Client: The target is a DUF4258 domain-containing protein from Alphaproteobacteria: MAFSMTRHARERTTARNIPPMIVEMIVEYGDSRECGAGARSYVLTGNSMRAIRKVAGKEIAKVIEPYRTQKAYVIENAGRIITAAFAYTH

The starting nanobody is: QVQLVESGGGLVQAGGSLRLSCAASGSTFSAYDMGWYRQAPGKQRDFLAVIYSDGDTAYADSVKGRFTISRDNAKNTAYLQMNSLKVEDTAVYYCAALYEDANDYDYWGQGTQVTVSS

The predicted pose of the binder on its target:
């Protein structure tokens, strides 16, 4: 995995019911885009899931798939995870 | 854009089988990953199965060995074969078309009711 995840990022994820392991997968495999003031957002896509299946295997991809569907996202700035949450849906 | 219509739901006795269909209209069906989900009253929508555009599949543990997802790209249709149904499988079942990148939208059907009686 990339070294973009920090101790601070793990501490911030506990409030939103997204396990740190899932945050790491979103940052490592997700599509990113700039979202202002130097921040980047990350979200899992079909391409993300194909990569996870190949590298981590089908059992891990199965655990991740619900987060893709619920549009779990991560906001990162300067190597720090600012937030991890589910996008508004339903 | 894509519209999805689920069918094949209904009332079935425990131990029985149903086959759900998800007919897609609009865009290129073969490019989508297709998924099946369900939601019982008062509960969150649960992932059941996905069939990727390359044909690979994944299942939730709760349905592995009982449910089979498949697709027929010529008919623009995804299927969920449900065997050995249990009362706890009672829910509204939804199909979804899941696109490949963050600039696209997932598309959802309106759902079909499955009721399993003891």
């Amino acid at each position: 995995m990339a070294f973009s995840m920090t101790r601070h990022a793990r501490e911030r994820t506990t409030a939103r019911n997204i396990p740190p392991m899932i945050v790491e997968m979103i940052v490592e495999y997700g599509d990113s885009r700039e979202c202002g003031a130097g921040a980047r957002s990350y979200v899992l896509t079909g391409n993300s899931m194909r990569a996870i299946r190949k590298v981590a295997g089908k059992e891990i991809a199965k655990v991740i798939e619900p987060y893709r569907t619920q549009k779990a996202y991560v906001i990162e700035n300067a190597g720090r995870i600012i937030t991890a949450a589910f996008a508004y849906t339903h | 854009q894509v519209q999805l219509v689920e069918s094949g739901g209904g009332l079935v006795q425990a131990g029985g089988s149903l086959r759900l269909s998800c007919a897609a209209s609009g865009s290129t069906f073969s490019a989508y990953d297709m998924g099946w989900y369900r939601q019982a009253p008062g509960k969150q929508r649960d992932f059941l199965a996905v069939i990727y555009s390359d044909g690979d599949t994944a299942y939730a543990d709760s349905v592995k060995g009982r449910f089979t997802i498949s697709r027929d790209n010529a008919k623009n249709t995804a299927y969920l074969q449900m065997n050995s149904l249990k009362v706890e499988d009672t829910a509204v079942y939804y199909c979804a078309a899941l696109y490949e990148d963050a600039n696209d939208y997932d598309y959802w059907g309106q759902g079909t009711q499955v009721t399993v009686s003891s």

Consultant: Every structure, gain, loss and unchanged result here is a computed estimate, not a measurement.

Client: Numbering the nanobody sequentially, its A58 in CDR2 makes no steady contact with the target. What does A58L do?

Consultant: It gives a large predicted gain and becomes the working design. Leucine rests against the target's K58 and A61, apparently reaching a surface alanine is too short to cover. Nearby, the binder's Y52 gains packing on target E65 and its T57 backbone hydrogen-bonds to target K58, though binder D33 loses its salt bridge to R50.

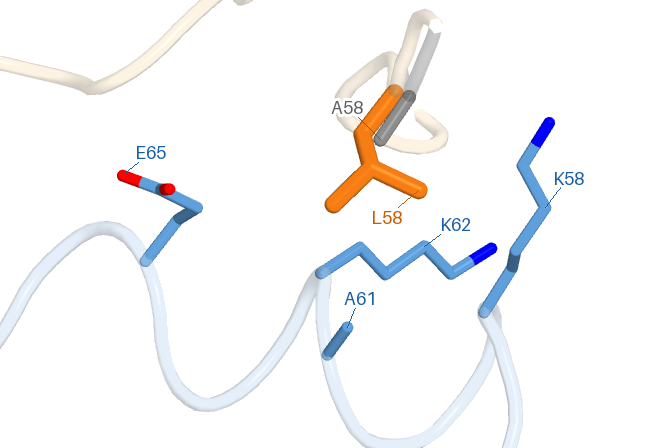
A58L beside target K58, A61, K62 and E65, with the old side chain gray, the new one orange and target residues blue. Throughout, dashed lines are the polar contacts of just the one model drawn; a bond that most other predictions lack is treated as absent in the text.

Client: In CDR3, L98 lies against the target's R68. How about L98Y?

Consultant: That is predicted to weaken binding, so leucine stays. Tyrosine only grazes R68 and T69, and the binder's E100 loses its backbone hydrogen bond to target T45. The larger, rigid ring may fit poorly and shift the loop.

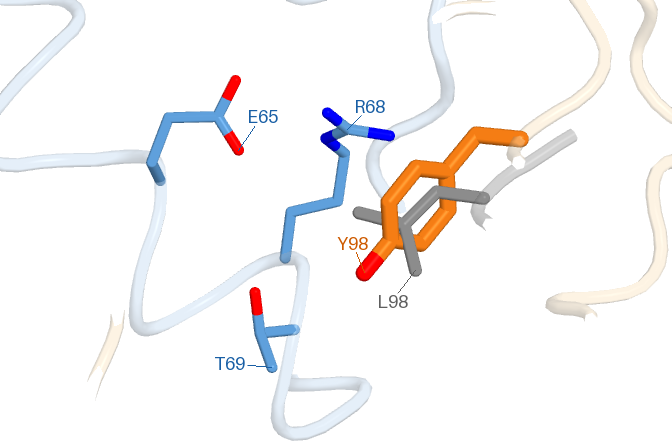
L98Y with target E65, R68 and T69.

Client: Y59 in CDR2 just brushes the target's K62. What happens with Y59L?

Consultant: The mutation is predicted to be harmless, but with no gain it is not kept. Leucine is equally distant from K62, suggesting this side chain contributes little. The binder's Y99 and E100 lose backbone hydrogen bonds to target R68 and T45 without evident cost.

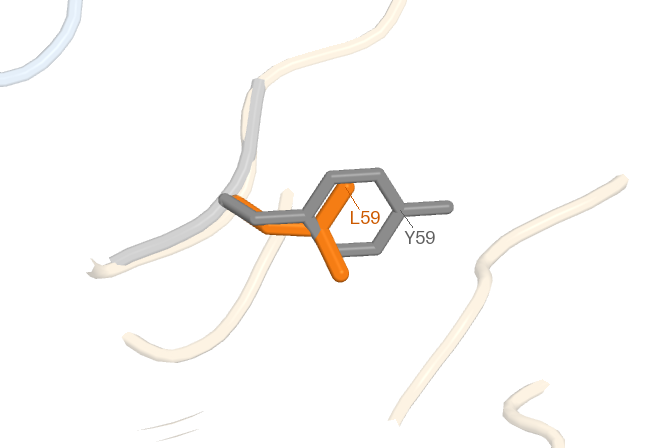
Y59L, with no target residue close enough to draw.

Client: Y52 in CDR2 packs against the target's M49, R53 and E65, and hydrogen-bonds to E65. And Y52P?

Consultant: A large predicted loss, and we keep tyrosine. The mutant has no reliable modelled pose, so its contacts are unknown. Proline lacks both the broad ring and the hydroxyl, and it may also distort CDR2.

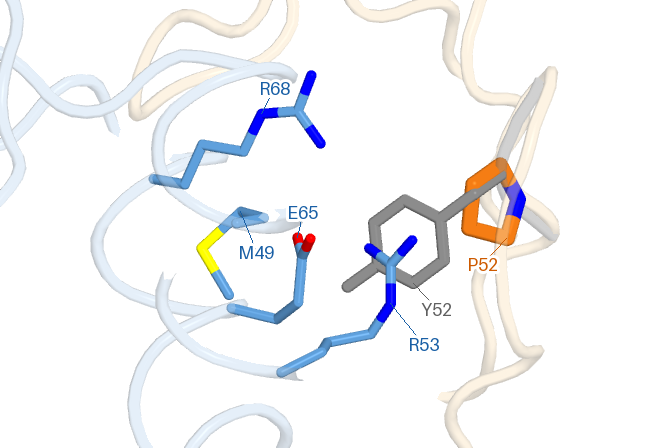
Y52P laid onto the earlier design's pose, with target M49, R53, E65 and R68.

Client: The binder's D54 forms a salt bridge with the target's R53. How does D54M fare?

Consultant: It is predicted to bind far more weakly and is dropped. Its placement on the target is too uncertain to describe. Methionine cannot pair with arginine's positive charge, which is a plausible cause.

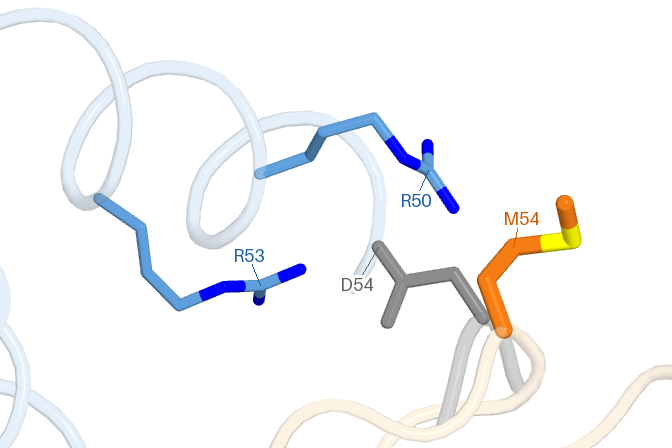
D54M laid onto the earlier design's pose, with target R50 and R53.

Client: D56, also in CDR2, lies against the target's R53 and forms salt bridges with R53 and K58. What about D56L?

Consultant: This is predicted to be very harmful, so aspartate remains. Leucine still touches R53, but the salt bridges are gone. As it is close to aspartate in shape, the negative charge is probably what this basic patch needs.

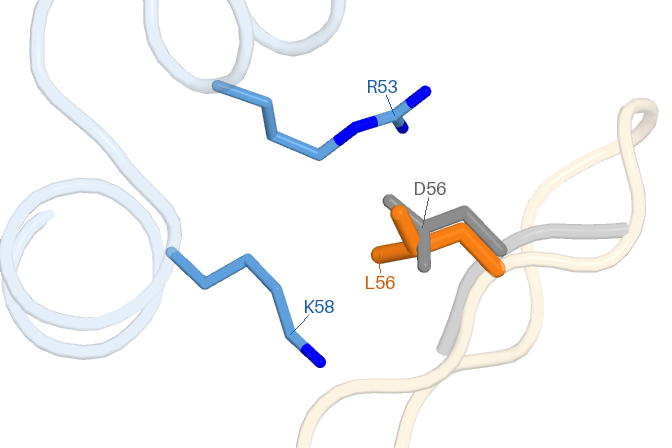
D56L with target R53 and K58.

Client: E100 in CDR3 has a salt bridge to the target's R50, and its backbone hydrogen-bonds to T45, G46 and N47. What does E100H do?

Consultant: Predicted binding is about the same, and the working design stands. Histidine only skims T45, G46 and N47, and the binder's D106 loses a salt bridge to target K71. A new hydrogen bond from binder Y99 to the target's L44 backbone might compensate in part, but the contacts do not fully explain the tolerance.

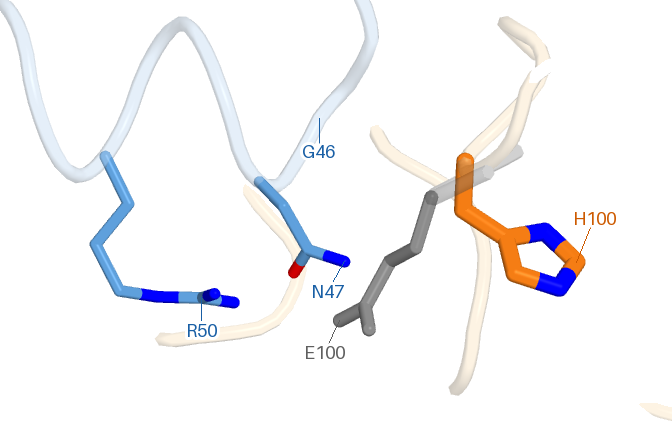
E100H with target G46, N47 and R50.

Client: Back at the binder's Y59, with its faint contact to target K62, what about Y59Q?

Consultant: No real change is predicted, so it is not adopted. Glutamine hardly reaches K62 either. A polar side chain seems as acceptable as a hydrophobic one at this edge of the interface.

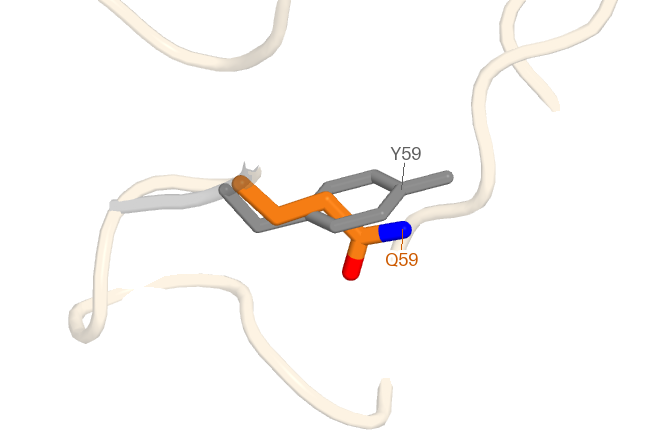
Y59Q, with no target residue near enough to show.

Client: The binder's L58 rests on the target's K58 and A61. How does L58I compare?

Consultant: The mutant is predicted to bind more tightly and becomes the working design. Isoleucine packs against A61 and K62, while in CDR3 the backbones of E100 and A102 gain hydrogen bonds to target N47 and D31. Branching closer to the backbone may seat the side chain better on this helix.

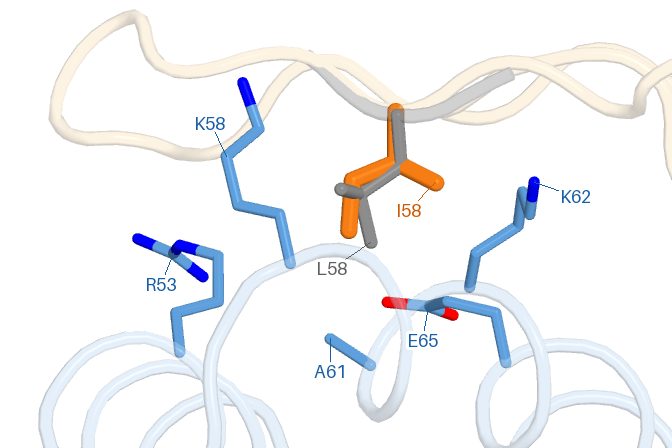
L58I with target R53, K58, A61, K62 and E65.

Client: Y99 in CDR3 packs against the target's T45 and K71, with backbone hydrogen bonds to G46 and R68. What happens with Y99P?

Consultant: It is predicted to boost binding, and the working design now carries it alongside I58. Proline gives up the ring's packing and the R68 bond but keeps the backbone bond to G46. The binder's D106 gains a hydrogen bond to target Y88 and I58 gains contact with target K58, though Y52 loses touch with M49. Proline's restricted backbone may hold CDR3 in a favorable shape.

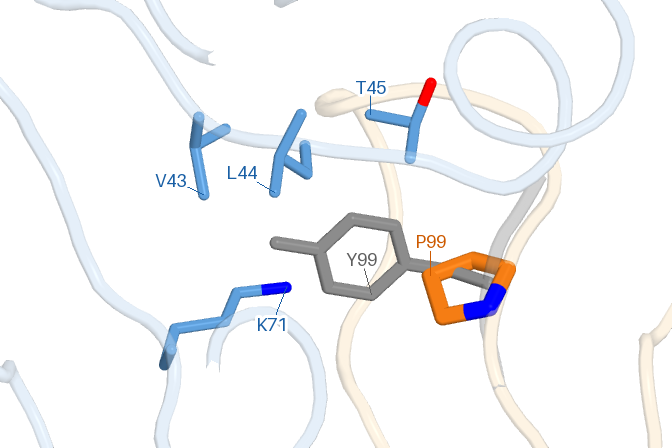
Y99P with target V43, L44, T45 and K71.

Client: Further along CDR3, A102 touches the target's D31 and hydrogen-bonds to it through the backbone. And A102G?

Consultant: The predicted effect is neutral, and alanine stays. Glycine loses the packing but keeps the hydrogen bond, so the methyl group appears dispensable.

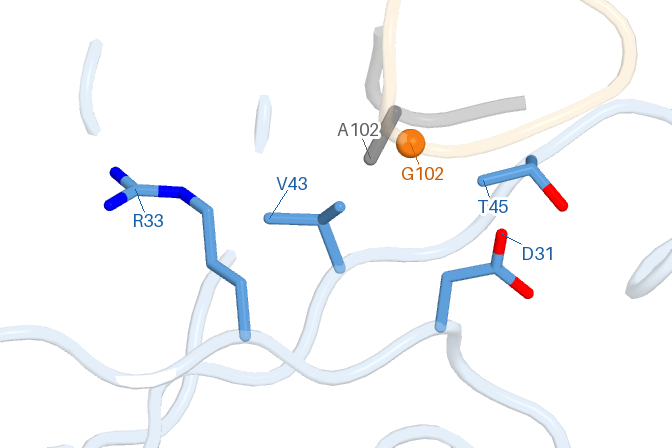
A102G with target D31, R33, V43 and T45.

Client: The binder's P99 makes that backbone bond to the target's G46. What does P99T do?

Consultant: That is a predicted loss, so proline is retained. Threonine lacks the G46 bond and only brushes R68 and K71. The binder's D106 loses its packing on K71 and its hydrogen bond to Y88, although framework Y37 gains a hydrogen bond to target T69. This fits the idea that proline positions the rest of the loop.

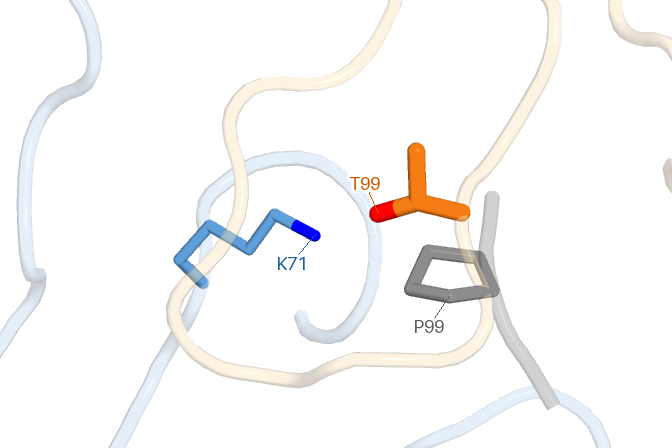
P99T with target K71.

Client: The binder's Y52 now lies against the target's R53 and E65, hydrogen-bonding to E65. How about Y52W?

Consultant: It is predicted to diminish binding sharply and is set aside. Tryptophan keeps those contacts and adds A61 and K62, but its neighbors rearrange. The binder's D54 loses its salt bridge to R53, framework Y37 and F47 lose their packing on T69 and E65 and form other contacts, and binder D33 comes close to the like-charged E65. The bigger ring probably pushes the interface out of register.

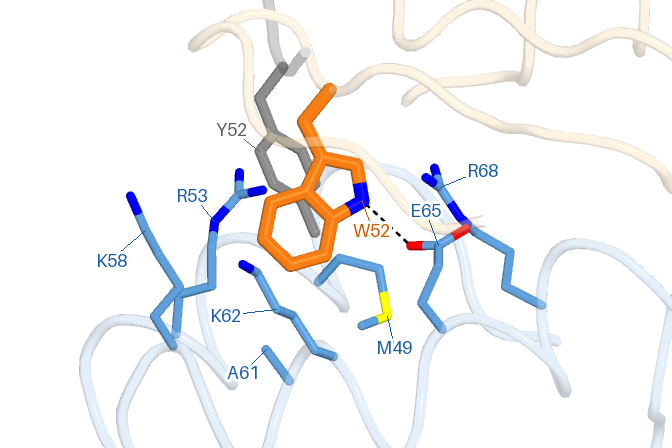
Y52W with target M49, R53, K58, A61, K62, E65 and R68.

Client: D106 in CDR3 sits against the target's K71 and Y88, with a salt bridge to the lysine and a hydrogen bond to the tyrosine. What about D106I?

Consultant: Binding is predicted to weaken, and we keep aspartate. Isoleucine packs against T69 and K71 but can make neither polar bond. Hydrophobic contact seems a poor substitute here.

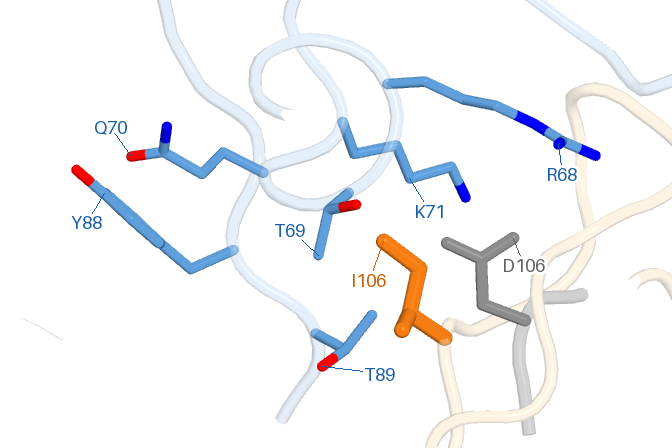
D106I with target R68, T69, Q70, K71, Y88 and T89.

Client: The binder's Y59 still only grazes the target's K62. How does Y59I do?

Consultant: It is predicted to be harmless, with no benefit to carry forward. Isoleucine scarcely meets K62, like the other residues tried here. The binder's I58 loses contact with target R53 and K58, and its K64 nears the like-charged K62, apparently at little cost.

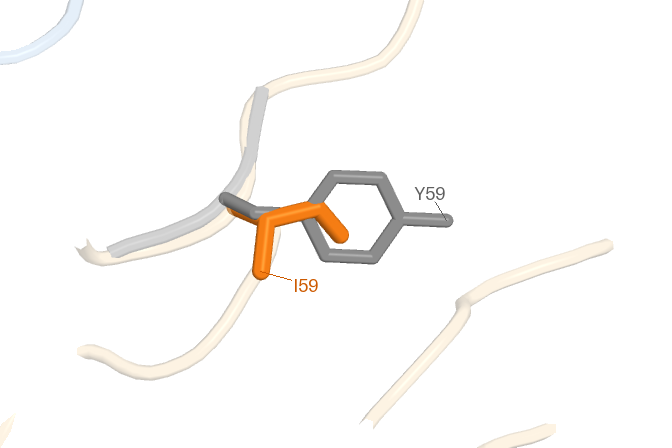
Y59I, with no target residue within drawing range.

Client: N103 in CDR3 has no stable target contact in the working design. What does N103W bring?

Consultant: The mutation is predicted to be harmful, so asparagine remains. Tryptophan does reach the target's S32, R33, S41 and V43, and binder A102 gains packing on V43 and T45. However, the binder's P99 and E100 lose backbone hydrogen bonds to G46, T45 and N47. Accommodating the ring may pull the loop off those anchors.

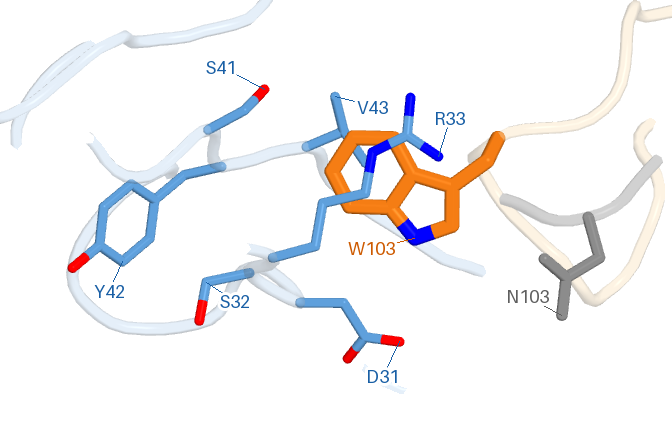
N103W, with the old binder laid onto the new pose, beside target D31, S32, R33, S41, Y42 and V43.

Client: The binder's I58 now packs against the target's R53, K58, A61 and K62. And I58V?

Consultant: Predicted binding is essentially unchanged, so isoleucine stays. Valine keeps contact with K58 and K62, and the binder's D61 gains packing on K62. Valine shares isoleucine's branching near the backbone, which may matter more than length.

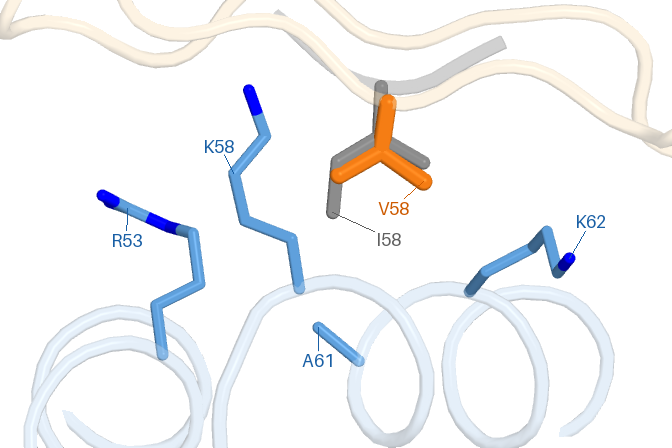
I58V with target R53, K58, A61 and K62.

Client: Which design comes out best overall?

Consultant: The one carrying A58I and Y99P. It has a confidently modelled interface and is predicted to bind far more tightly than the start. Its sequence is: QVQLVESGGGLVQAGGSLRLSCAASGSTFSAYDMGWYRQAPGKQRDFLAVIYSDGDTIYADSVKGRFTISRDNAKNTAYLQMNSLKVEDTAVYYCAALPEDANDYDYWGQGTQVTVSS

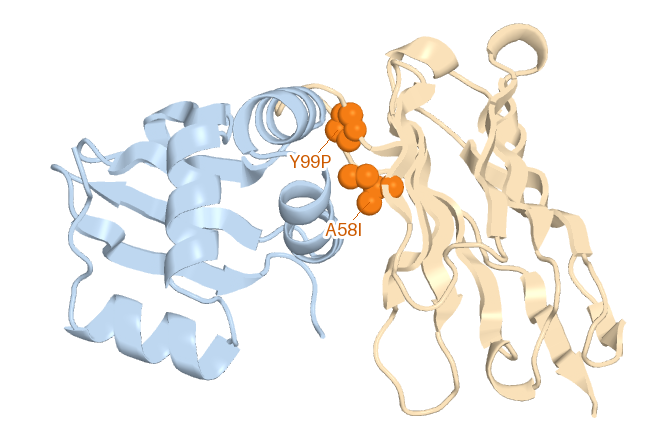
The whole final complex, with the target pale blue, the binder pale orange and side chains that differ from the start as orange spheres.

Client: So what does this target want from a binder?

Consultant: In CDR2, the predictions favor aspartates at 54 and 56 facing the target's basic R53 and K58, tyrosine at 52 against R53 and E65, and a branched hydrophobic residue at 58, preferably isoleucine or valine. In CDR3, they favor leucine at 98 against target R68, proline at 99 with its backbone bonded to G46, and aspartate at 106 for K71 and Y88. The binder's D33, Y37, F47, V50 and D61 also line the modelled interface, but their preferences are untested.

Binder positions 59, 100 and 102 tolerate the substitutions tried. The predictions argue against hydrophobic replacements for the aspartates at 54, 56 and 106, proline or tryptophan at 52, and bulky rings at 98 or 103. Added packing seems to help only when the surrounding salt bridges and backbone bonds largely stay in place.